Changing the side chains of a minibinder against a tail tubular protein

The target was a tail tubular protein, or possibly one domain of it: MMVTEVSICSNALRRLGDDPITSLTDDTERARLCNAFYEDARDLTLRSHPWNFAITRATLAQLSTTPAYGFDYMYALPTDPYCLRVLEMEFVDYIFKIENDATNGRVLLTDESTAKILYIAKITNPTLFDSMFTETLTAKLSADLAYPITGSVQLQSQMEKLYRDKLSEARSVDGMEGFVDDFVSTTFTDFRT

The starting design was a 63-residue minibinder: DDDDNELIIKALDILIDIIINISELFAQRNGGDYDSDEEIEFEIELDDNIDQLARLIRRYRRQ

This is the structural model for those sequences.
């Protein structure tokens, strides 16, 4: 069966003991709730982990506005596909910061005269989702839908725990532990030599 | 030397942000108004700030 927005929402509802939907535009409360929650749940779940299917590279356009201080240059973030979260610059020692500029919206600040980034893109086509992401998004939707659909705080808590467990599985503690281990080992070794 | 001072100042600023992120996560996990979306956002911010600290340390060591 092909993964669709409708199938993801229907699976989320089924986990709560409710009926599936035929379309996000059905004239039912369950469909209106799915339609209200789906995009925000998708985008938060996308931002929460560097899913391989959503990772994209870009060279950023330098803006004519410059930062008042702290960095030399300001760059526009990509819009096609839309940038949900910047992960890396081209080199591991390039420093950057994401800020809201009053004129330009979300921007990247850096000292580098070119800005090449790796970022999490807003992937909206469910046929591109991997299975772990699909399961995690389904759990997120079950958590969002739990109280409006069932009135049960207990079920909401269970679904939030399920979502967190699936996200934790995808995120792996290794990201945080790997940084600390690399930092301590590399810094003290190189610093001492 | 001026470059070293700038990197140290940036590293201190990021450390303050990391302390704030940890406080936000502690309050989320132990406060009365738990919001799982906010918890996720603070975790994302913490991960990003830790990555920026690592980048600063690498740059400092390259100098």

The site combined a helical patch of the target, including Leu44, Arg47, Lys140, Tyr163 and Arg164, with strands and loops running from Arg85 to Lys97 and around Gly70 and Asp111. The binder's second helix lay across it, with its acidic stretch facing the target's basic residues and its later arginines near target Asp93. The first helix reached the target through Lys10.

All structures and binding outcomes here were computed, and none was measured. Each variant carried one or more replacements in the binder and was compared with the template, the best design up to that point.

Changing isoleucine 57 to methionine was predicted to make binding go down. Neither side chain held a steady contact with the target, but binder Arg55 traded its hydrogen bonds to the backbone of target Phe91 and Tyr94 for one to Leu87, and left Val92. The effect may have been indirect, and the starting design remained the template.

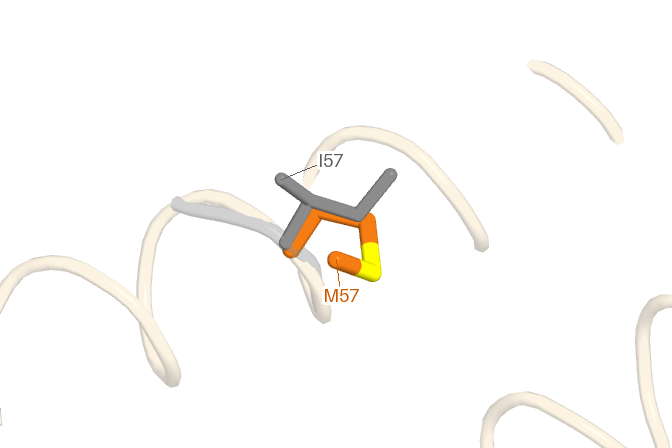
Isoleucine 57 to methionine, with the old binder laid onto the new pose and no target residue near enough to draw; close-ups show old side chains in gray, new ones in orange and target residues in blue. Here and below, any dashes link polar atoms that lie close in one sampled model; a bond that most other predictions lack is treated as absent in the text.

Introducing leucine 46 to valine sharply lowered the predicted affinity. This position had no steady target contact either, yet binder Lys10 lost its hold on target Gly70, Phe71 and Asp111. Valine suits a helix less well than leucine, which might have altered how the binder's helices sat together. The replacement was dropped.

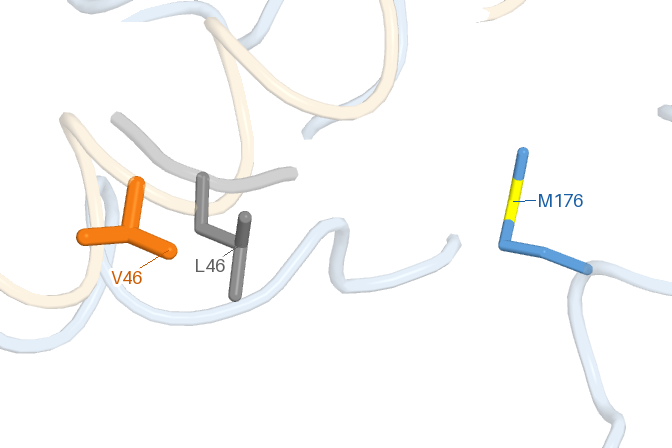
Leucine 46 to valine, with target Met176.

The isoleucine 40 to phenylalanine variant showed much poorer binding in the model. Isoleucine had rested against target Leu44 and Tyr163, whereas the variant could not be placed reliably on the target. The larger ring may have been awkward to accommodate, though there was no trustworthy structure to check. Isoleucine stayed.

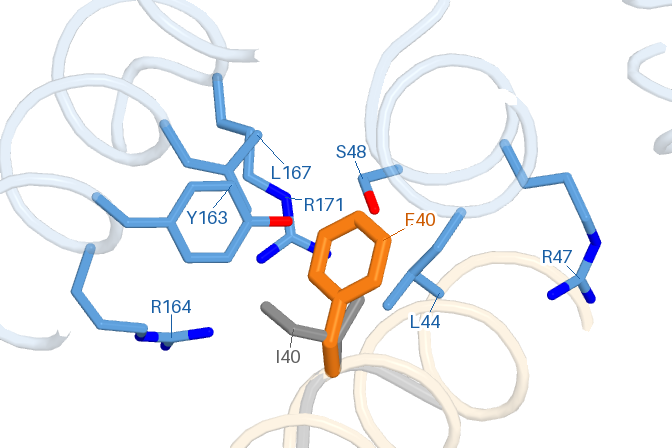
Isoleucine 40 to phenylalanine, with the variant laid onto the earlier pose near target Leu44, Tyr163 and Arg164.

For isoleucine 50 to threonine, the computed outlook was strongly negative. The isoleucine had lain against target Phe179, and with threonine no dependable binding arrangement emerged. A small polar side chain probably suited this hydrophobic setting badly, and it was not kept.

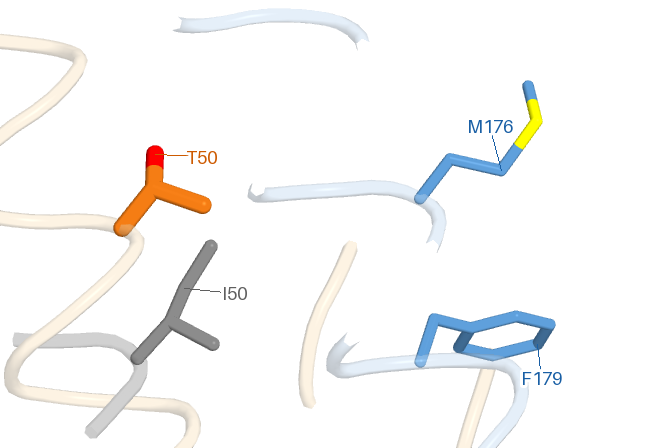
Isoleucine 50 to threonine, with target Met176 and Phe179.

With serine 36 to phenylalanine applied, binding was predicted to go up. Serine had only grazed target Lys140 and Glu160, while the ring packed against both and reached Tyr163 and Arg164. Long charged side chains have nonpolar stems, and together with the tyrosine these probably gave the ring a surface to cover. Binder Arg58 also gained a hydrogen bond to the backbone of target Val92. This variant became the template.

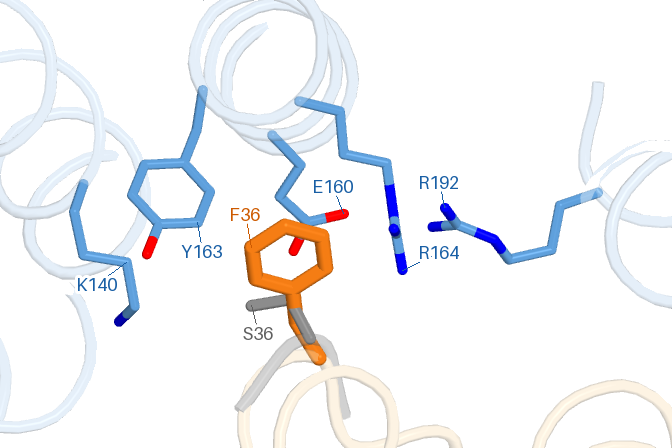
Serine 36 to phenylalanine, with target Lys140, Glu160, Tyr163 and Arg164.

Introducing glutamate 6 to arginine, isoleucine 22 to leucine and leucine 56 to isoleucine together raised the predicted affinity. Glutamate had sat near the like-charged target Asp111, whereas arginine formed salt bridges with both Asp111 and Asp72. Binder Leu22 found a new contact with target Phe188, and Ile56 preserved the packing against target Ile95, which binder Lys10 now joined. Binder Ile40 lost touch with target Tyr163. Turning repulsion into attraction was a plausible source of the gain, but no replacement was tested alone. All three went into the template.

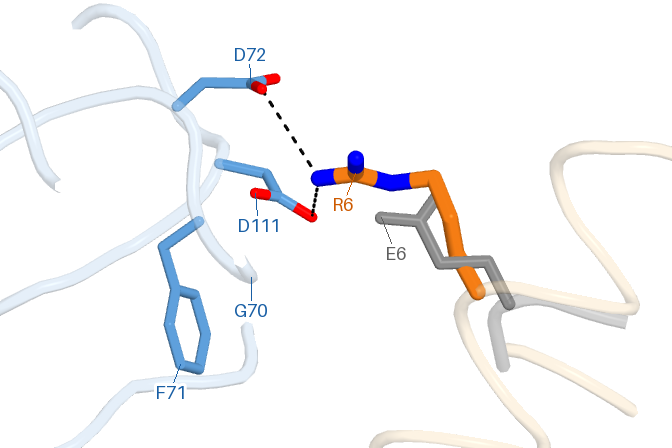
Glutamate 6 to arginine, with target Asp72 and Asp111.

The variant combining aspartate 37 to asparagine, arginine 58 to glutamate and arginine 62 to glutamate showed far poorer predicted binding. Asparagine avoided the like charge of target Asp144 but reduced a salt bridge with Lys140 to a hydrogen bond. Binder Arg58 had gripped target Val92 and Asp93, contacts that glutamate gave up, and binder Glu62 put a negative charge beside Asp93. The binder shifted, and its Arg55 lost its backbone hydrogen bonds. Acids seemed a poor match for this loop, although the blame could not be divided. The template was unchanged.

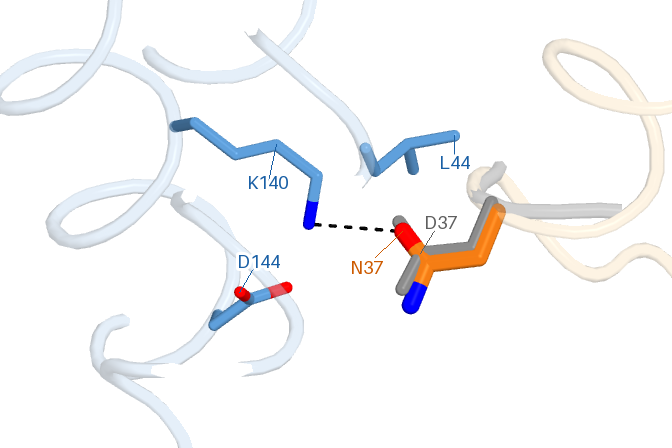
Aspartate 37 to asparagine, with target Leu44, Lys140 and Asp144.

The predicted outlook for leucine 22 to methionine was neutral. Methionine did not maintain leucine's contact with target Phe188, which suggested that this contact contributed little. The template kept leucine.

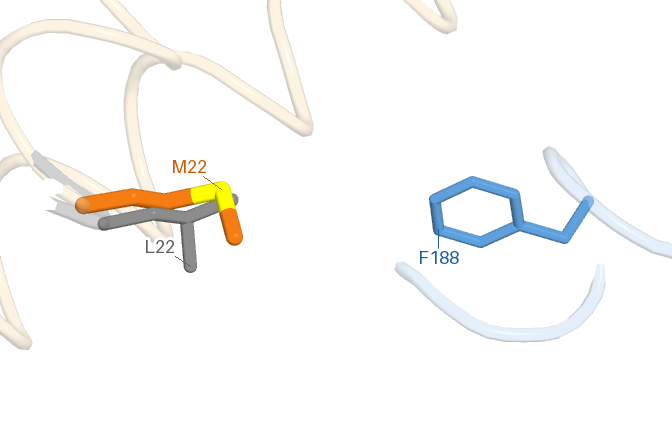
Leucine 22 to methionine, with target Phe188.

When leucine 7 to valine, isoleucine 44 to valine and arginine 61 to aspartate were applied, computed binding fell steeply. Binder Ile44 had packed against target Arg47, Ser48 and Arg85, and the shorter valine reached only Ser48. Positions 7 and 61 had merely brushed the target. The binder moved, losing hydrogen bonds from its Lys10 to target Gly70 and from its Arg55 to target Phe91. Thinner packing at position 44 was one possible cause, and none of the three was retained.

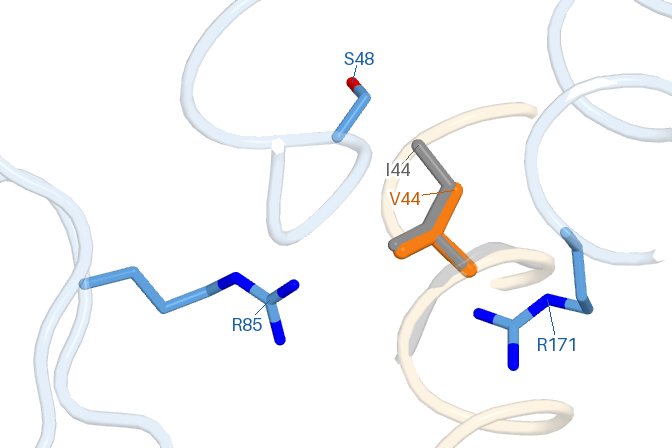
Isoleucine 44 to valine, with the old binder laid onto the new pose near target Ser48 and Arg85.

Introducing glutamine 52 to isoleucine greatly lowered the modelled affinity. Glutamine had both packed against target Phe96 and hydrogen bonded to its backbone. An isoleucine side chain cannot form that bond, and it made only glancing contact with target Val92. The binder slid, and its Arg6 left target Asp72 and Asp111 for Asp93 and Glu112. The glutamine probably helped fix the binder's position, and it stayed.

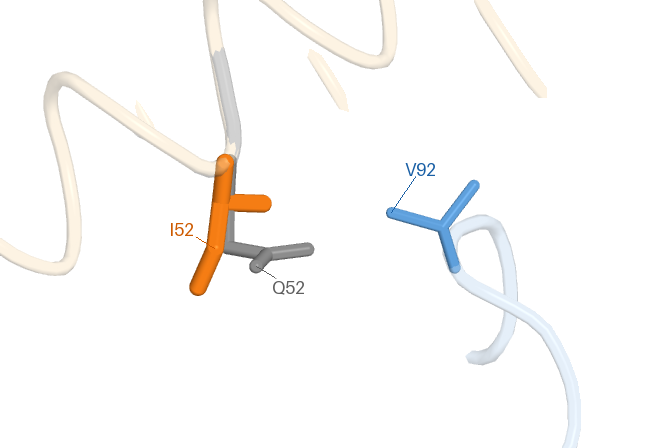
Glutamine 52 to isoleucine, with the old binder laid onto the new pose near target Val92.

The variant with aspartate 37 to asparagine, glutamate 45 to serine and glutamine 52 to arginine showed poorer predicted binding. Asparagine again gave up the salt bridge to target Lys140, while position 45 had no steady contact before or after. Arginine preserved the hydrogen bond to target Phe96 but brought a positive charge against Lys97, which lost its salt bridge with binder Asp17. Either electrostatic change could have mattered, and the variant was set aside.

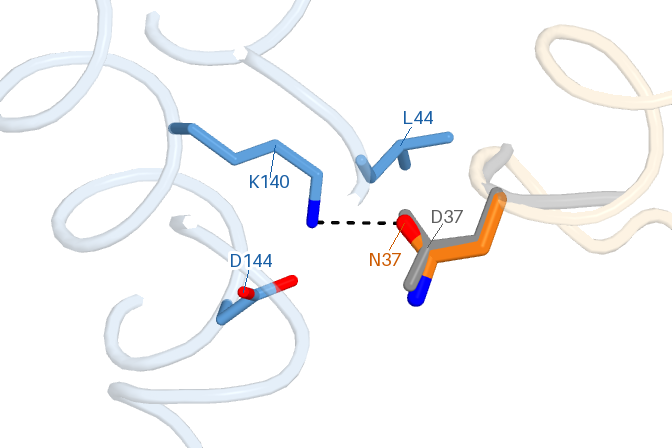
Aspartate 37 to asparagine, with target Leu44, Lys140 and Asp144.

For phenylalanine 36 to tryptophan, aspartate 37 to threonine and leucine 46 to tyrosine, the computed outlook was very unfavorable. Tryptophan reached target Ala143 but no longer covered Arg164. Threonine hydrogen bonded to target Lys140, losing both the salt bridge and the packing on Leu44. Tyrosine, like leucine, made no steady target contact. Any of the three could have contributed, and none was carried forward.

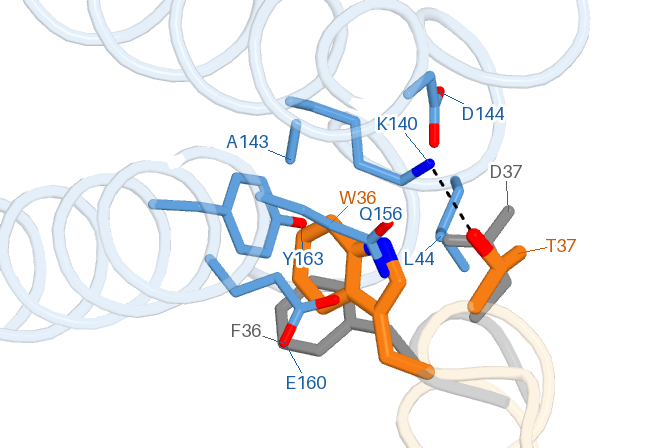
Phenylalanine 36 to tryptophan and aspartate 37 to threonine, with target Leu44, Lys140, Ala143, Glu160 and Tyr163.

With tyrosine 34 to histidine, binding was expected to stay flat. Both rings only skimmed target Glu160 from the binder's loop, so little seemed to depend on the choice. The template kept tyrosine.

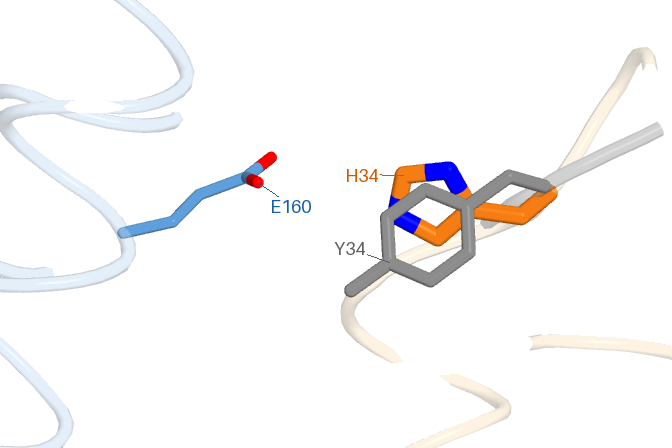
Tyrosine 34 to histidine, with target Glu160.

Introducing isoleucine 50 to methionine left the predicted affinity about the same. In this template the isoleucine lay against target Phe191, and methionine lost that contact at no clear cost. Set beside the earlier threonine result, this hinted that a sizeable nonpolar side chain mattered more than any particular contact, although the templates differed. Isoleucine was retained.

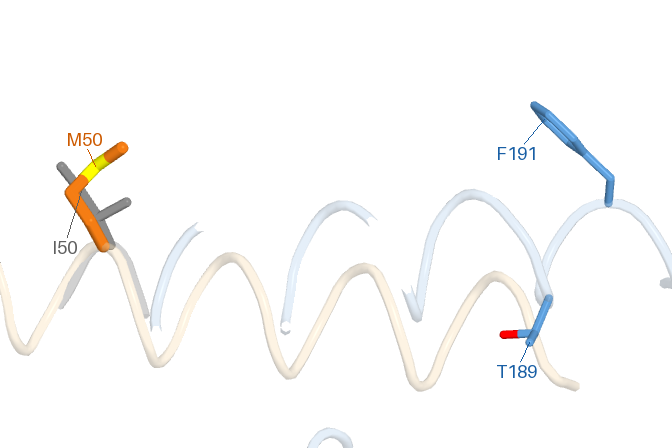
Isoleucine 50 to methionine, with target Thr189 and Phe191.

The variant carrying leucine 25 to methionine, phenylalanine 36 to histidine and aspartate 51 to alanine showed poorer binding in the prediction. The smaller, more polar histidine still touched target Glu160 and Tyr163 but lost Lys140 and Arg164. Position 25 had no steady contact, and alanine removed a faint one with target Leu87. The binder shifted, and its Arg55 turned from target Phe91 toward Leu87 and Glu88. Reduced coverage at position 36 was a reasonable but unproven explanation. The template stood.

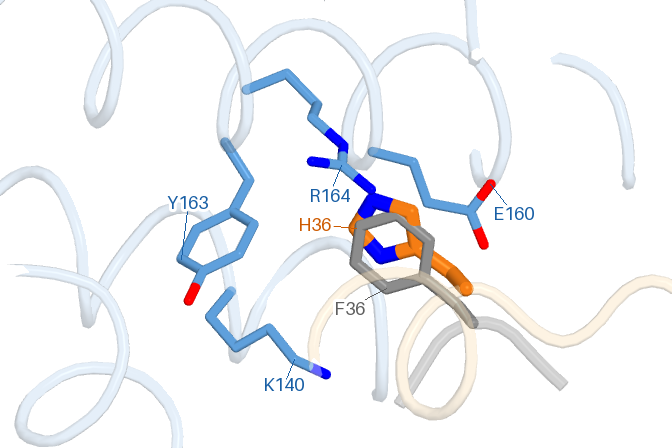
Phenylalanine 36 to histidine, with target Lys140, Glu160, Tyr163 and Arg164.

The modelled outlook for aspartate 17 to proline, isoleucine 40 to phenylalanine and arginine 61 to glutamate was negative. Proline removed the salt bridge to target Lys97 and may have strained the first helix, while glutamate lost a slight contact with target Thr193. This time phenylalanine 40 found room, adding target Tyr163, Arg164 and Leu167 to the contact with Leu44. The ring could therefore fit in this setting, but its own effect could not be separated from the others. The variant was not adopted.

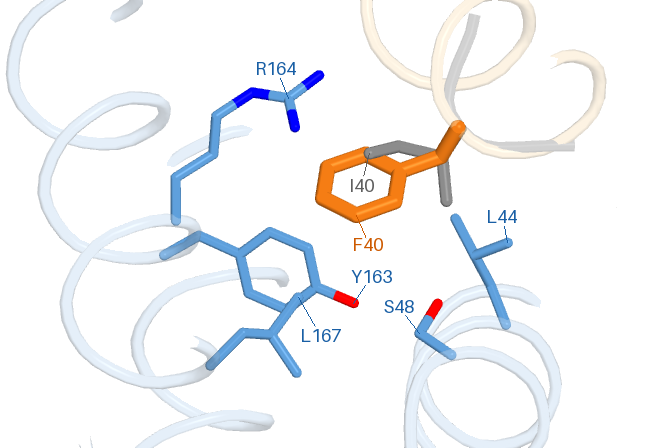
Isoleucine 40 to phenylalanine, with target Leu44, Tyr163, Arg164 and Leu167.

When leucine 53 to lysine was applied, predicted binding dropped sharply. Leucine had packed against target Phe191, and the lysine variant had no credible placement on the target. Putting a charge into a nonpolar contact was the likely problem, and leucine stayed.

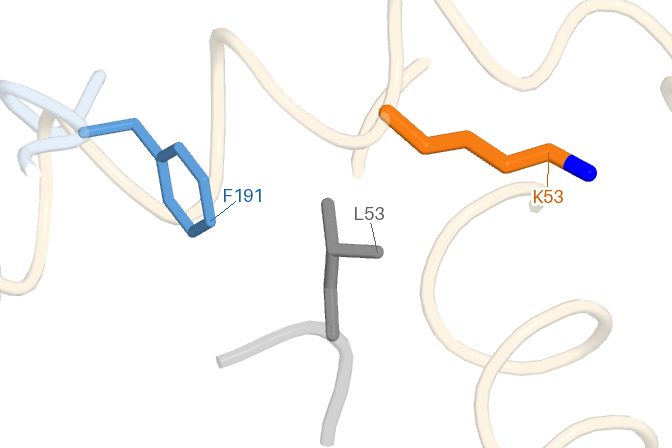
Leucine 53 to lysine, with the variant laid onto the earlier pose near target Phe191.

The best design overall carried serine 36 to phenylalanine, glutamate 6 to arginine, isoleucine 22 to leucine and leucine 56 to isoleucine. It was predicted to bind far better than the start, with a confidently modelled interface.

Its sequence was: DDDDNRLIIKALDILIDIIINLSELFAQRNGGDYDFDEEIEFEIELDDNIDQLARIIRRYRRQ

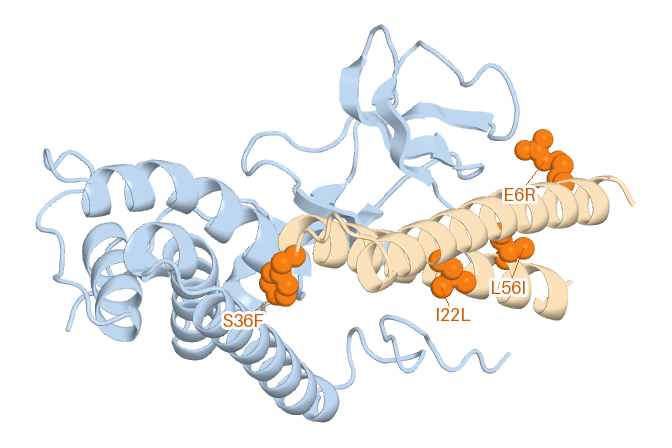
The final complex, with the target in pale blue, the binder in pale orange and the side chains that differ from the start as orange spheres.

At the target's helical patch, the predictions favored phenylalanine at binder position 36, covering target Lys140, Glu160, Tyr163 and Arg164, with isoleucines at binder positions 40 and 44. Around them, binder Asp37, Glu39, Glu41, Glu43 and Asp48 paired with target Lys140, Arg164, Arg47 and Arg85, though only Asp37 was varied, and never alone.

At the target's acidic loops, the favored design offered positive charge: binder Arg6 and Lys10 near target Asp111, and binder Arg58, Arg59 and Arg62 near target Asp93. Binder Gln52 and Arg55 supplied hydrogen bonds to the target backbone from Phe91 to Phe96, and binder Asp17 paired with target Lys97. Nonpolar side chains were favored at binder positions 50, 53 and 57, against target Phe191, while positions 22 and 34 tolerated the similar residues tried.

The predictions argued against a small polar residue at binder position 50, a charge at 53 and the loss of hydrogen bonding at 52, and less directly against acids facing target Asp93. They also favored leaving binder Leu46 and Ile57 alone, since even conservative replacements there cost predicted binding at positions that had no steady target contact when tested.